# Fitting a minibinder to a YdhG-like domain

This site on a YdhG-like domain-containing protein from Actinomycetota mixes aromatic rings, exposed loop backbone and charged side chains. A binder, here 68 residues long, must cover nonpolar surface while compensating polar groups for the water they lose.

Target sequence: MPRTVIDDYLDTVAPVPRATLEKLRQDLHSLLPGVEECISYGLPAFRHDGVVLAAFAAGKQFCSYYPMSGSVLSRIPEAERFEQTKGSLHFDHDRPLPKALVKKMVNERRRIELEKRAKRVKK

Starting binder: PEALKARVARVLEEGGENAMDALMDFVAELLDNAEEEEDFLDEEEIEEATDEVVAAYRKKMAEKASDN

Backbone model:
């Protein structure tokens, strides 16, 4: 895979969170074949079928996953054990998110997007 | 869009060390409300306005760091 803006971001991250976010990056590519890496909202982000479905960051104290909707995390029981806000899920620098959880977050965000598109077509 | 940019800038300034989490909570709410209200800015407009403000914010923070 050619170098992207996300490689530039990860080069600035300390080795432990870098490895953790690299695993998340690889999981997102596995879950979303053809996903585009970009910088969106000032963050390393993942665009699929014209919309940003996920973003992440390495913070000083923890990594964050951004599900791109305030309605995703509340619908996923497996997310409850992580510190979170409505729009962010926090995980330790050395504890990669389970792929199954990433899959559920991505799929819920995609469900929301497909529902929006269906409403736009009917109107 | 200028009102949106002003709100984004305020969220970033008030967020401190958690500015990006605060921003993404705000953005997530905007994206959810755009679905509920058909006359609101769409996702692309929110993204573009937000990117512009984040870039300016980071340039400002980088200039402060180099002055120290």
């Amino acid at each position: 895979m050619p170098r992207t803006v996300i490689d530039d971001y990860l080069d600035t991250v300390a080795p432990v969170p870098r490895a953790t976010l690299e695993k998340l990056r690889q999981d997102l590519h596995s879950l979303l074949p053809g996903v585009e890496e970009c910088i969106s909202y000032g963050l390393p982000a993942f665009r699929h079928d014209g919309v940003v479905l996920a973003a992440f960051a390495a913070g000083k104290q923890f990594c964050s996953y951004y599900p791109m909707s305030g309605s995703v995390l509340s619908r996923i029981p497996e997310a409850e054990r992580f510190e979170q806000t409505k729009g962010s899920l926090h995980f330790d620098h050395d504890r990669p998110l389970p792929k199954a959880l990433v899959k559920k977050m991505v799929n819920e965000r995609r469900r929301i997007e497909l529902e929006k598109r269906a409403k736009r077509v009917k109107k | 869009p200028e009102a949106l940019k002003a709100r984004v800038a305020r969220v970033l300034e008030e967020g401190g060390e958690n500015a990006m989490d605060a921003l993404m909570d705000f953005v997530a709410e905007l994206l959810d409300n755009a679905e509920e209200e058909e006359d609101f800015l769409d996702e692309e407009e929110i993204e573009e306005a937000t990117d512009e403000v984040v870039a300016a914010y980071r340039k400002k923070m980088a200039e402060k760091a180099s002055d120290n």

All structures and binding effects here are computed, and none has been tested experimentally. Each variant mutates the best binder so far, called the reference.

## 1. N18F, D21K, L31M

Problem: How do N18F, D21K and L31M affect the starting binder?

Solution: Predicted affinity falls sharply. On helix 2, D21 hydrogen-bonds to target S64, Y66 and H90, whereas K21 merely rests against that histidine. M31 loosens contact with target M68 and K116, and loop residue F18 finds no steady partner. The individual costs cannot be separated.

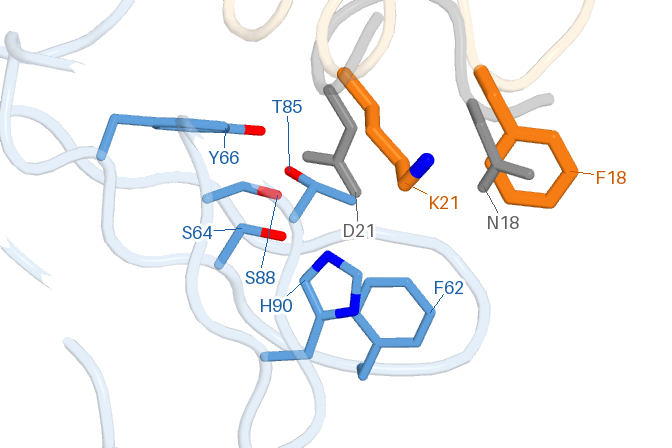
D21K and N18F near target F62, Y66 and H90, with old side chains gray, new ones orange and target residues blue. Each close-up shows one of several predicted models, with close polar atoms joined by dashes; the text follows the consensus of the predictions, so the two can differ.

## 2. A28G, E35G, N68Q

Problem: What follows from A28G, E35G and N68Q?

Solution: The variant ranks higher and becomes the reference. G28 exchanges packing against target S69 for a backbone hydrogen bond to target G70, perhaps because glycine allows a closer approach. In the loops, G35 gives up contact with target K116, and position 68 remains unengaged.

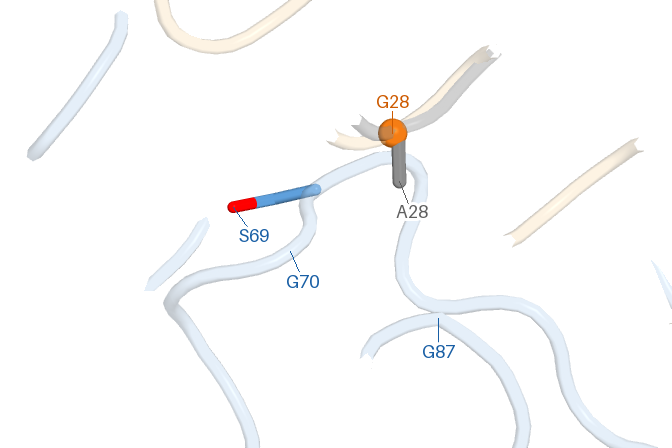
A28G beside target S69, G70 and G87.

## 3. G28H, D51W

Problem: Where do G28H and D51W place the design?

Solution: It ranks far lower. H28 reaches across the target loops, hydrogen-bonding to their M68 and G87 backbones. On helix 3, however, W51 loses aspartate's bond to the target Y41 backbone, and binder E47 loses its salt bridge with target R47. The added bulk may unsettle the fit.

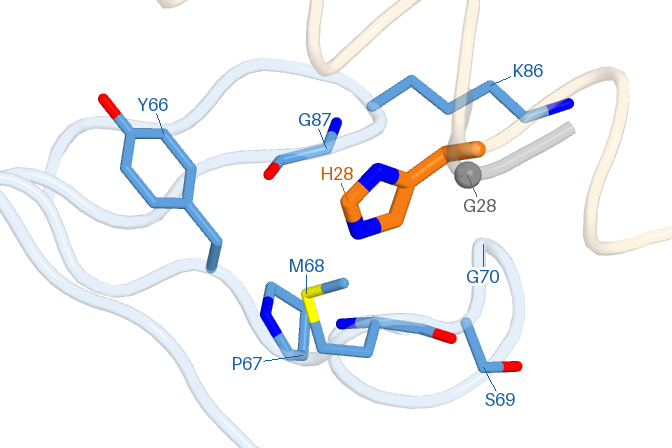
G28H among target M68, S69, G70 and G87.

## 4. D21I, T50V

Problem: What happens when D21I and T50V replace polar groups with hydrocarbon?

Solution: Predicted affinity rises, and both mutations are kept. I21 trades aspartate's hydrogen bonds for packing against target F62, while V50 contacts target Y41 as threonine does. Burying a carboxylate is costly, so nonpolar contact may be the better bargain at 21, although neither mutation is tested alone.

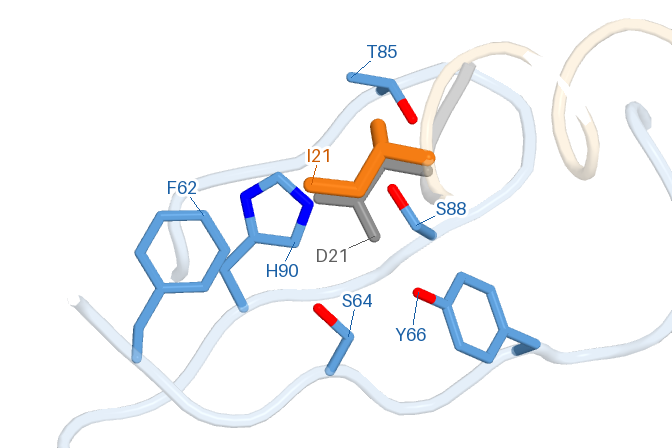
D21I near target F62, S64, Y66 and H90.

## 5. E36M, E47N

Problem: E36M and E47N remove negative charges. What results?

Solution: The variant is predicted to bind worse. Loop residue M36 contacts target K119 as well as K116. N47 retains contact with target S40 and Y41 but, being neutral, loses the salt bridge to target R47, a plausible cause of the decline.

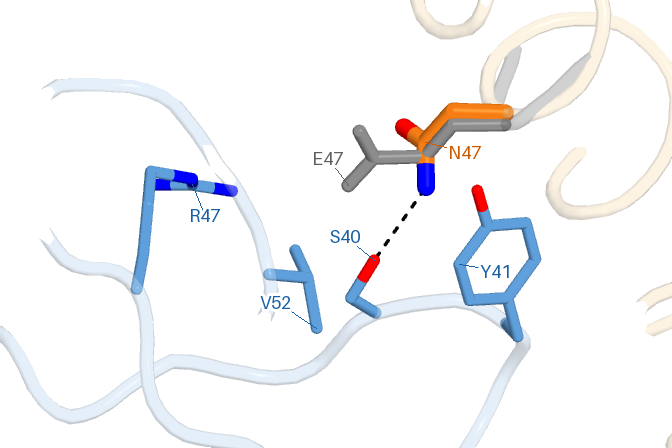
E47N beside target S40, Y41 and R47.

## 6. D32E, D51Q

Problem: How do the longer side chains of D32E and D51Q fare?

Solution: Predicted affinity is lower. E32 still bonds to target G70 and S71 but releases S69. Q51 holds the target backbone at Y41 but no longer at G42. Both target loops seem matched to aspartate's shorter reach.

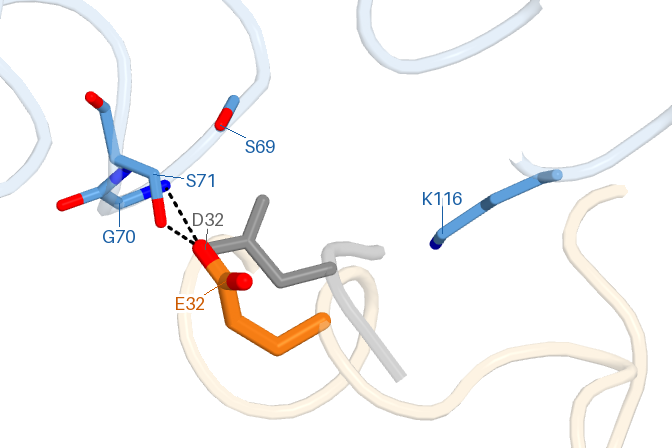
D32E with target S69, G70 and S71.

## 7. E36D, D51H

Problem: What is the effect of E36D with D51H?

Solution: This pair ranks lower. The shorter D36 only grazes target K116, and H51 loses the hydrogen bonds to the target Y41 and G42 backbone. A ring probably cannot reproduce the geometry of aspartate's paired oxygens.

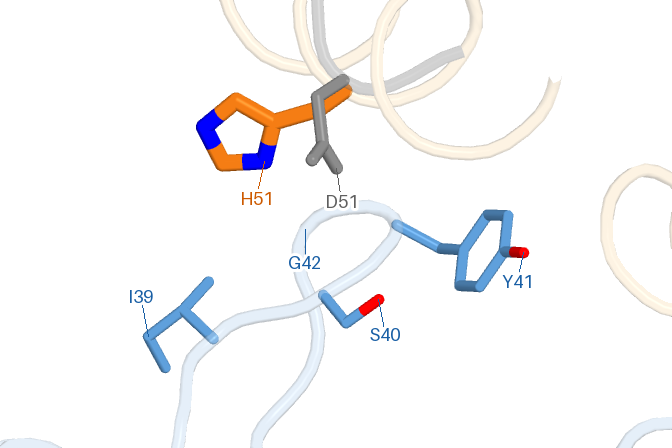
D51H near target S40, Y41 and G42.

## 8. E36Y, E43Y

Problem: What comes of introducing tyrosines through E36Y and E43Y?

Solution: Predicted affinity is higher, making this the reference. Y36 lies against target K119 in addition to K116. On helix 3, E43 pairs with target R109 but sits near the like charge of target E113. Y43 instead contacts target V51 and E113 and hydrogen-bonds to target E113 and K116. Relieved repulsion and broader packing may both contribute.

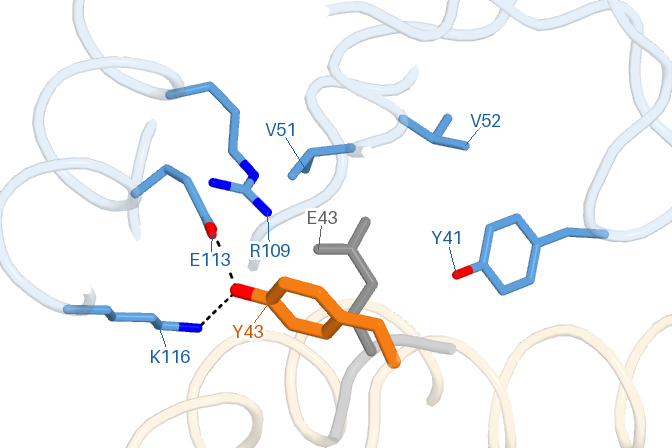
E43Y among target V51, R109, E113 and K116.

## 9. E29D, D51S

Problem: How does the design respond to E29D and D51S?

Solution: Predicted affinity falls. Previously unengaged, position 29 gains a salt bridge to target K86. Yet S51 loses the bond to the target G42 backbone, and binder M24 slips off target Y41. These losses apparently outweigh the new charge pair.

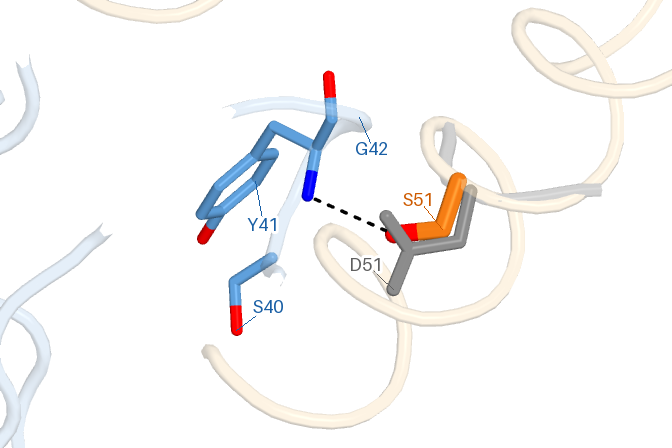
D51S beside target S40, Y41 and G42.

## 10. V27A, V50A

Problem: What does trimming side chains with V27A and V50A do?

Solution: Predicted affinity is about unchanged, and the reference stays. Both alanines still touch target Y41, and binder I46 joins them, possibly making up for the missing methyl groups.

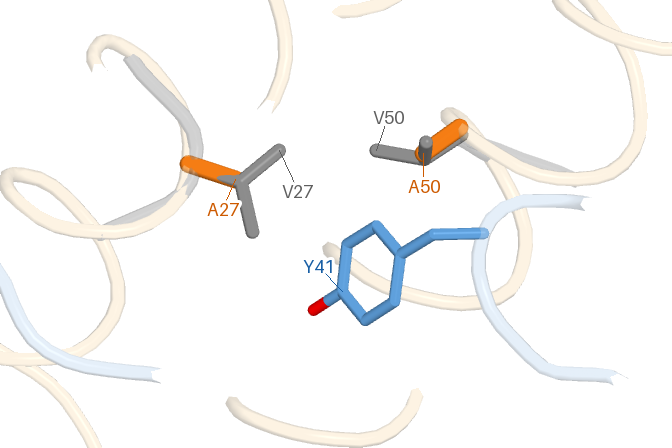
V27A and V50A around target Y41.

## 11. M24Y, L31M, D32N

Problem: What follows from M24Y, L31M and D32N on helix 2?

Solution: The variant ranks far lower, and its placement on the target is uncertain. In the reference, M24 nestles among target Y41, L43, Y66 and M68, L31 contacts target M68, and D32 bonds to target S69–S71. Crowding or lost charge could matter, but no reliable new contacts settle the question.

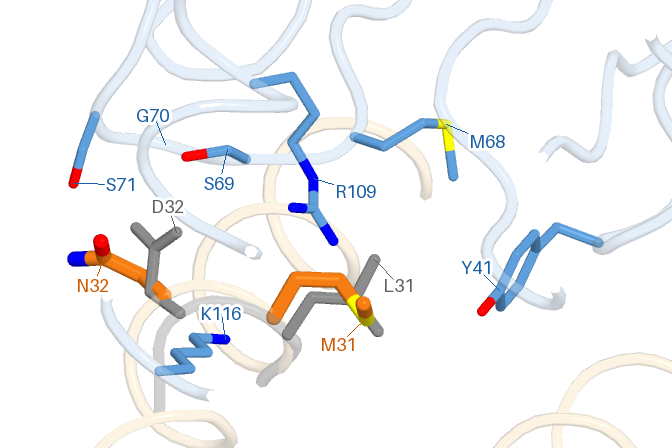
D32N and L31M, overlaid on the reference pose, near target M68, S69 and S71.

## 12. M24Q, Y36A

Problem: How do M24Q and Y36A compare with the reference?

Solution: The design is predicted to bind worse. Q24 keeps contact with target L43 and Y66 and bonds to the target Y41 backbone, but loses packing against target Y41 and M68. A36 leaves target K116 and K119. Reduced nonpolar contact at either position could be responsible.

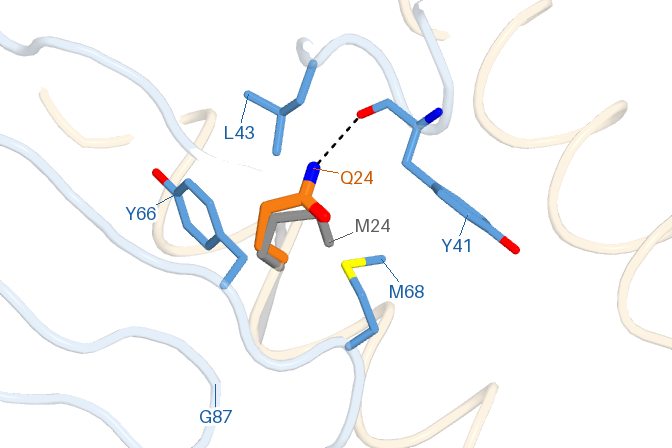
M24Q among target Y41, L43, Y66 and M68.

## 13. D32S, E47Y

Problem: D32S and E47Y exchange carboxylates for hydroxyls. What happens?

Solution: Predicted affinity falls steeply, and no dependable binding arrangement emerges. The mutations remove the carboxylates that engage target S69–S71 and target R47, which suggests that at least one is an important anchor.

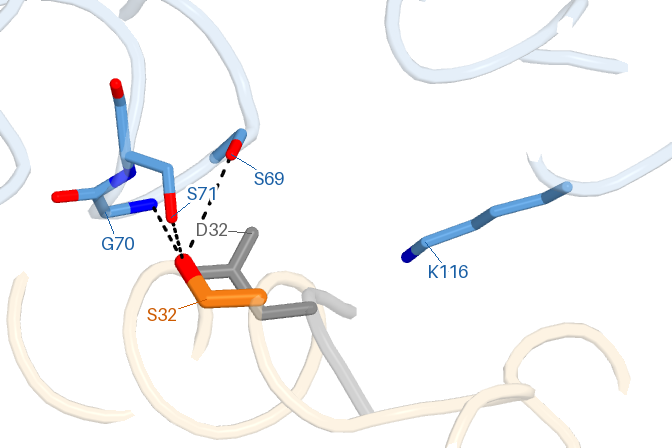
D32S near target S69, G70 and S71.

## 14. D25N, G28A

Problem: Where does a variant with D25N and G28A rank?

Solution: It ranks about level, so neither mutation is kept. N25 preserves the hydrogen bonds to target T85 and the G87 backbone, suggesting that charge is dispensable here. G28 only brushes target S69 and G70 in this reference, and alanine restores packing against that serine.

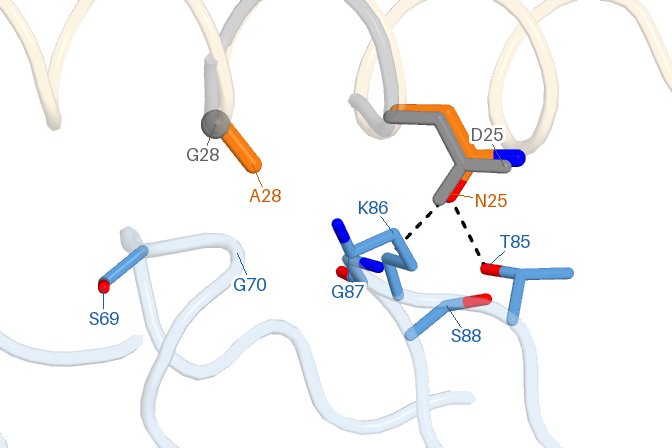
D25N and G28A with target S69, T85 and G87.

## 15. D32P, A34S

Problem: What do D32P and A34S do together?

Solution: Predicted affinity is much lower. Loop residue S34 adds a side-chain hydrogen bond to target K116, but P32 forfeits every bond to target S69–S71. Proline has no polar side-chain atoms and may also distort helix 2.

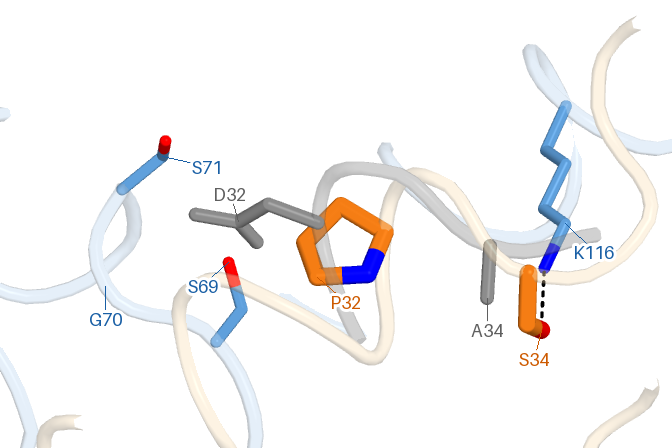
D32P and A34S near target S69, S71 and K116.

## 16. D25Y, L31A

Problem: How does pairing D25Y with L31A turn out?

Solution: The variant is predicted to bind far worse and cannot be placed reliably. Tyrosine may be too large where D25 meets target T85 and G87, while alanine may be too short to replace leucine against target M68.

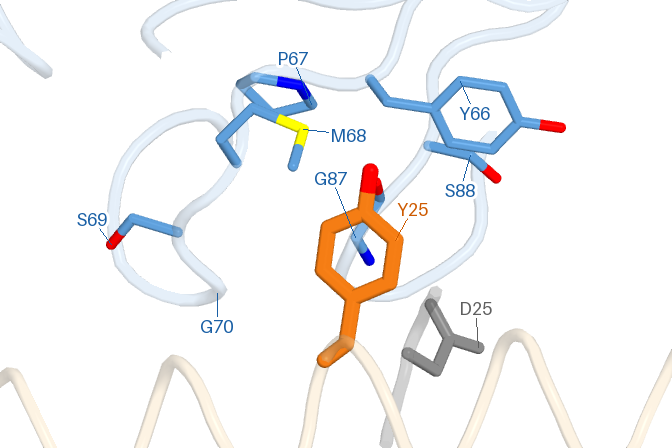
D25Y beside target Y66, G87 and S88.

## 17. A34D, V54N

Problem: What results from adding polarity through A34D and V54N?

Solution: The design ranks far lower. D34 loses alanine's backbone hydrogen bond to target K116. Position 54 remains marginal to the interface, but nearby D51 loses contact with target S40 and G42. These modest changes do not fully explain so large a drop.

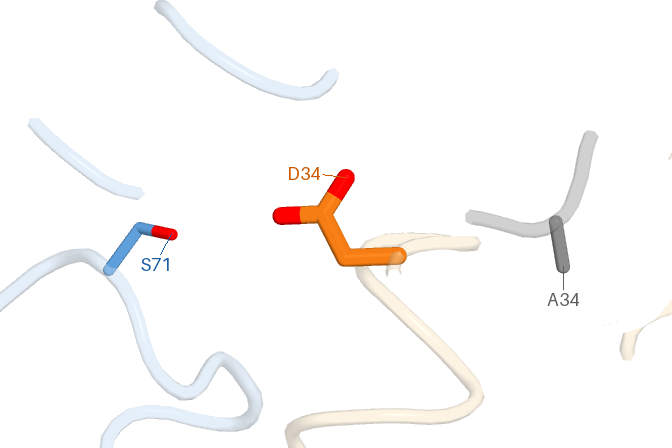
A34D near target S71, with the reference binder overlaid on the new pose.

## The resulting binder

Variant 8 is the best overall, with far higher predicted affinity than the start and a confidently modeled interface. It carries D21I, A28G, E35G, E36Y, E43Y, T50V and N68Q.

Final binder: PEALKARVARVLEEGGENAMIALMDFVGELLDNAGYEEDFLDYEEIEEAVDEVVAAYRKKMAEKASDQ

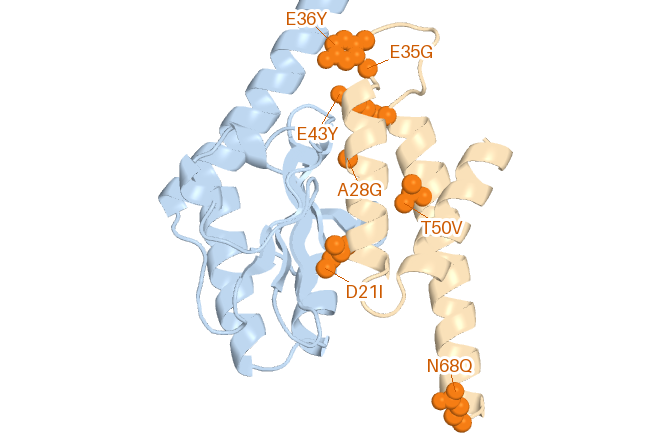
The final complex, with the target pale blue, the binder pale orange and side chains differing from the start as orange spheres.

## What the predictions favor

The predictions favor a nonpolar face on helix 2, where M20, I21, M24 and L31 cover target Y41, L43, F62, Y66 and M68. Around it, they favor short aspartates at binder 32 and 51 to hydrogen-bond with the target loops, and glutamate at binder 47 to pair with target R47. Tyrosines at binder 36 and 43, introduced together, suit the target helix bearing E113, K116 and K119.

Binder positions 27 and 50 accept valine or alanine, 25 accepts aspartate or asparagine, and 28 accepts glycine or alanine. Although every variant combines mutations, the pattern argues against lysine at 21, aromatic bulk at 24, 25 or 28, and replacing D32, E47 or D51.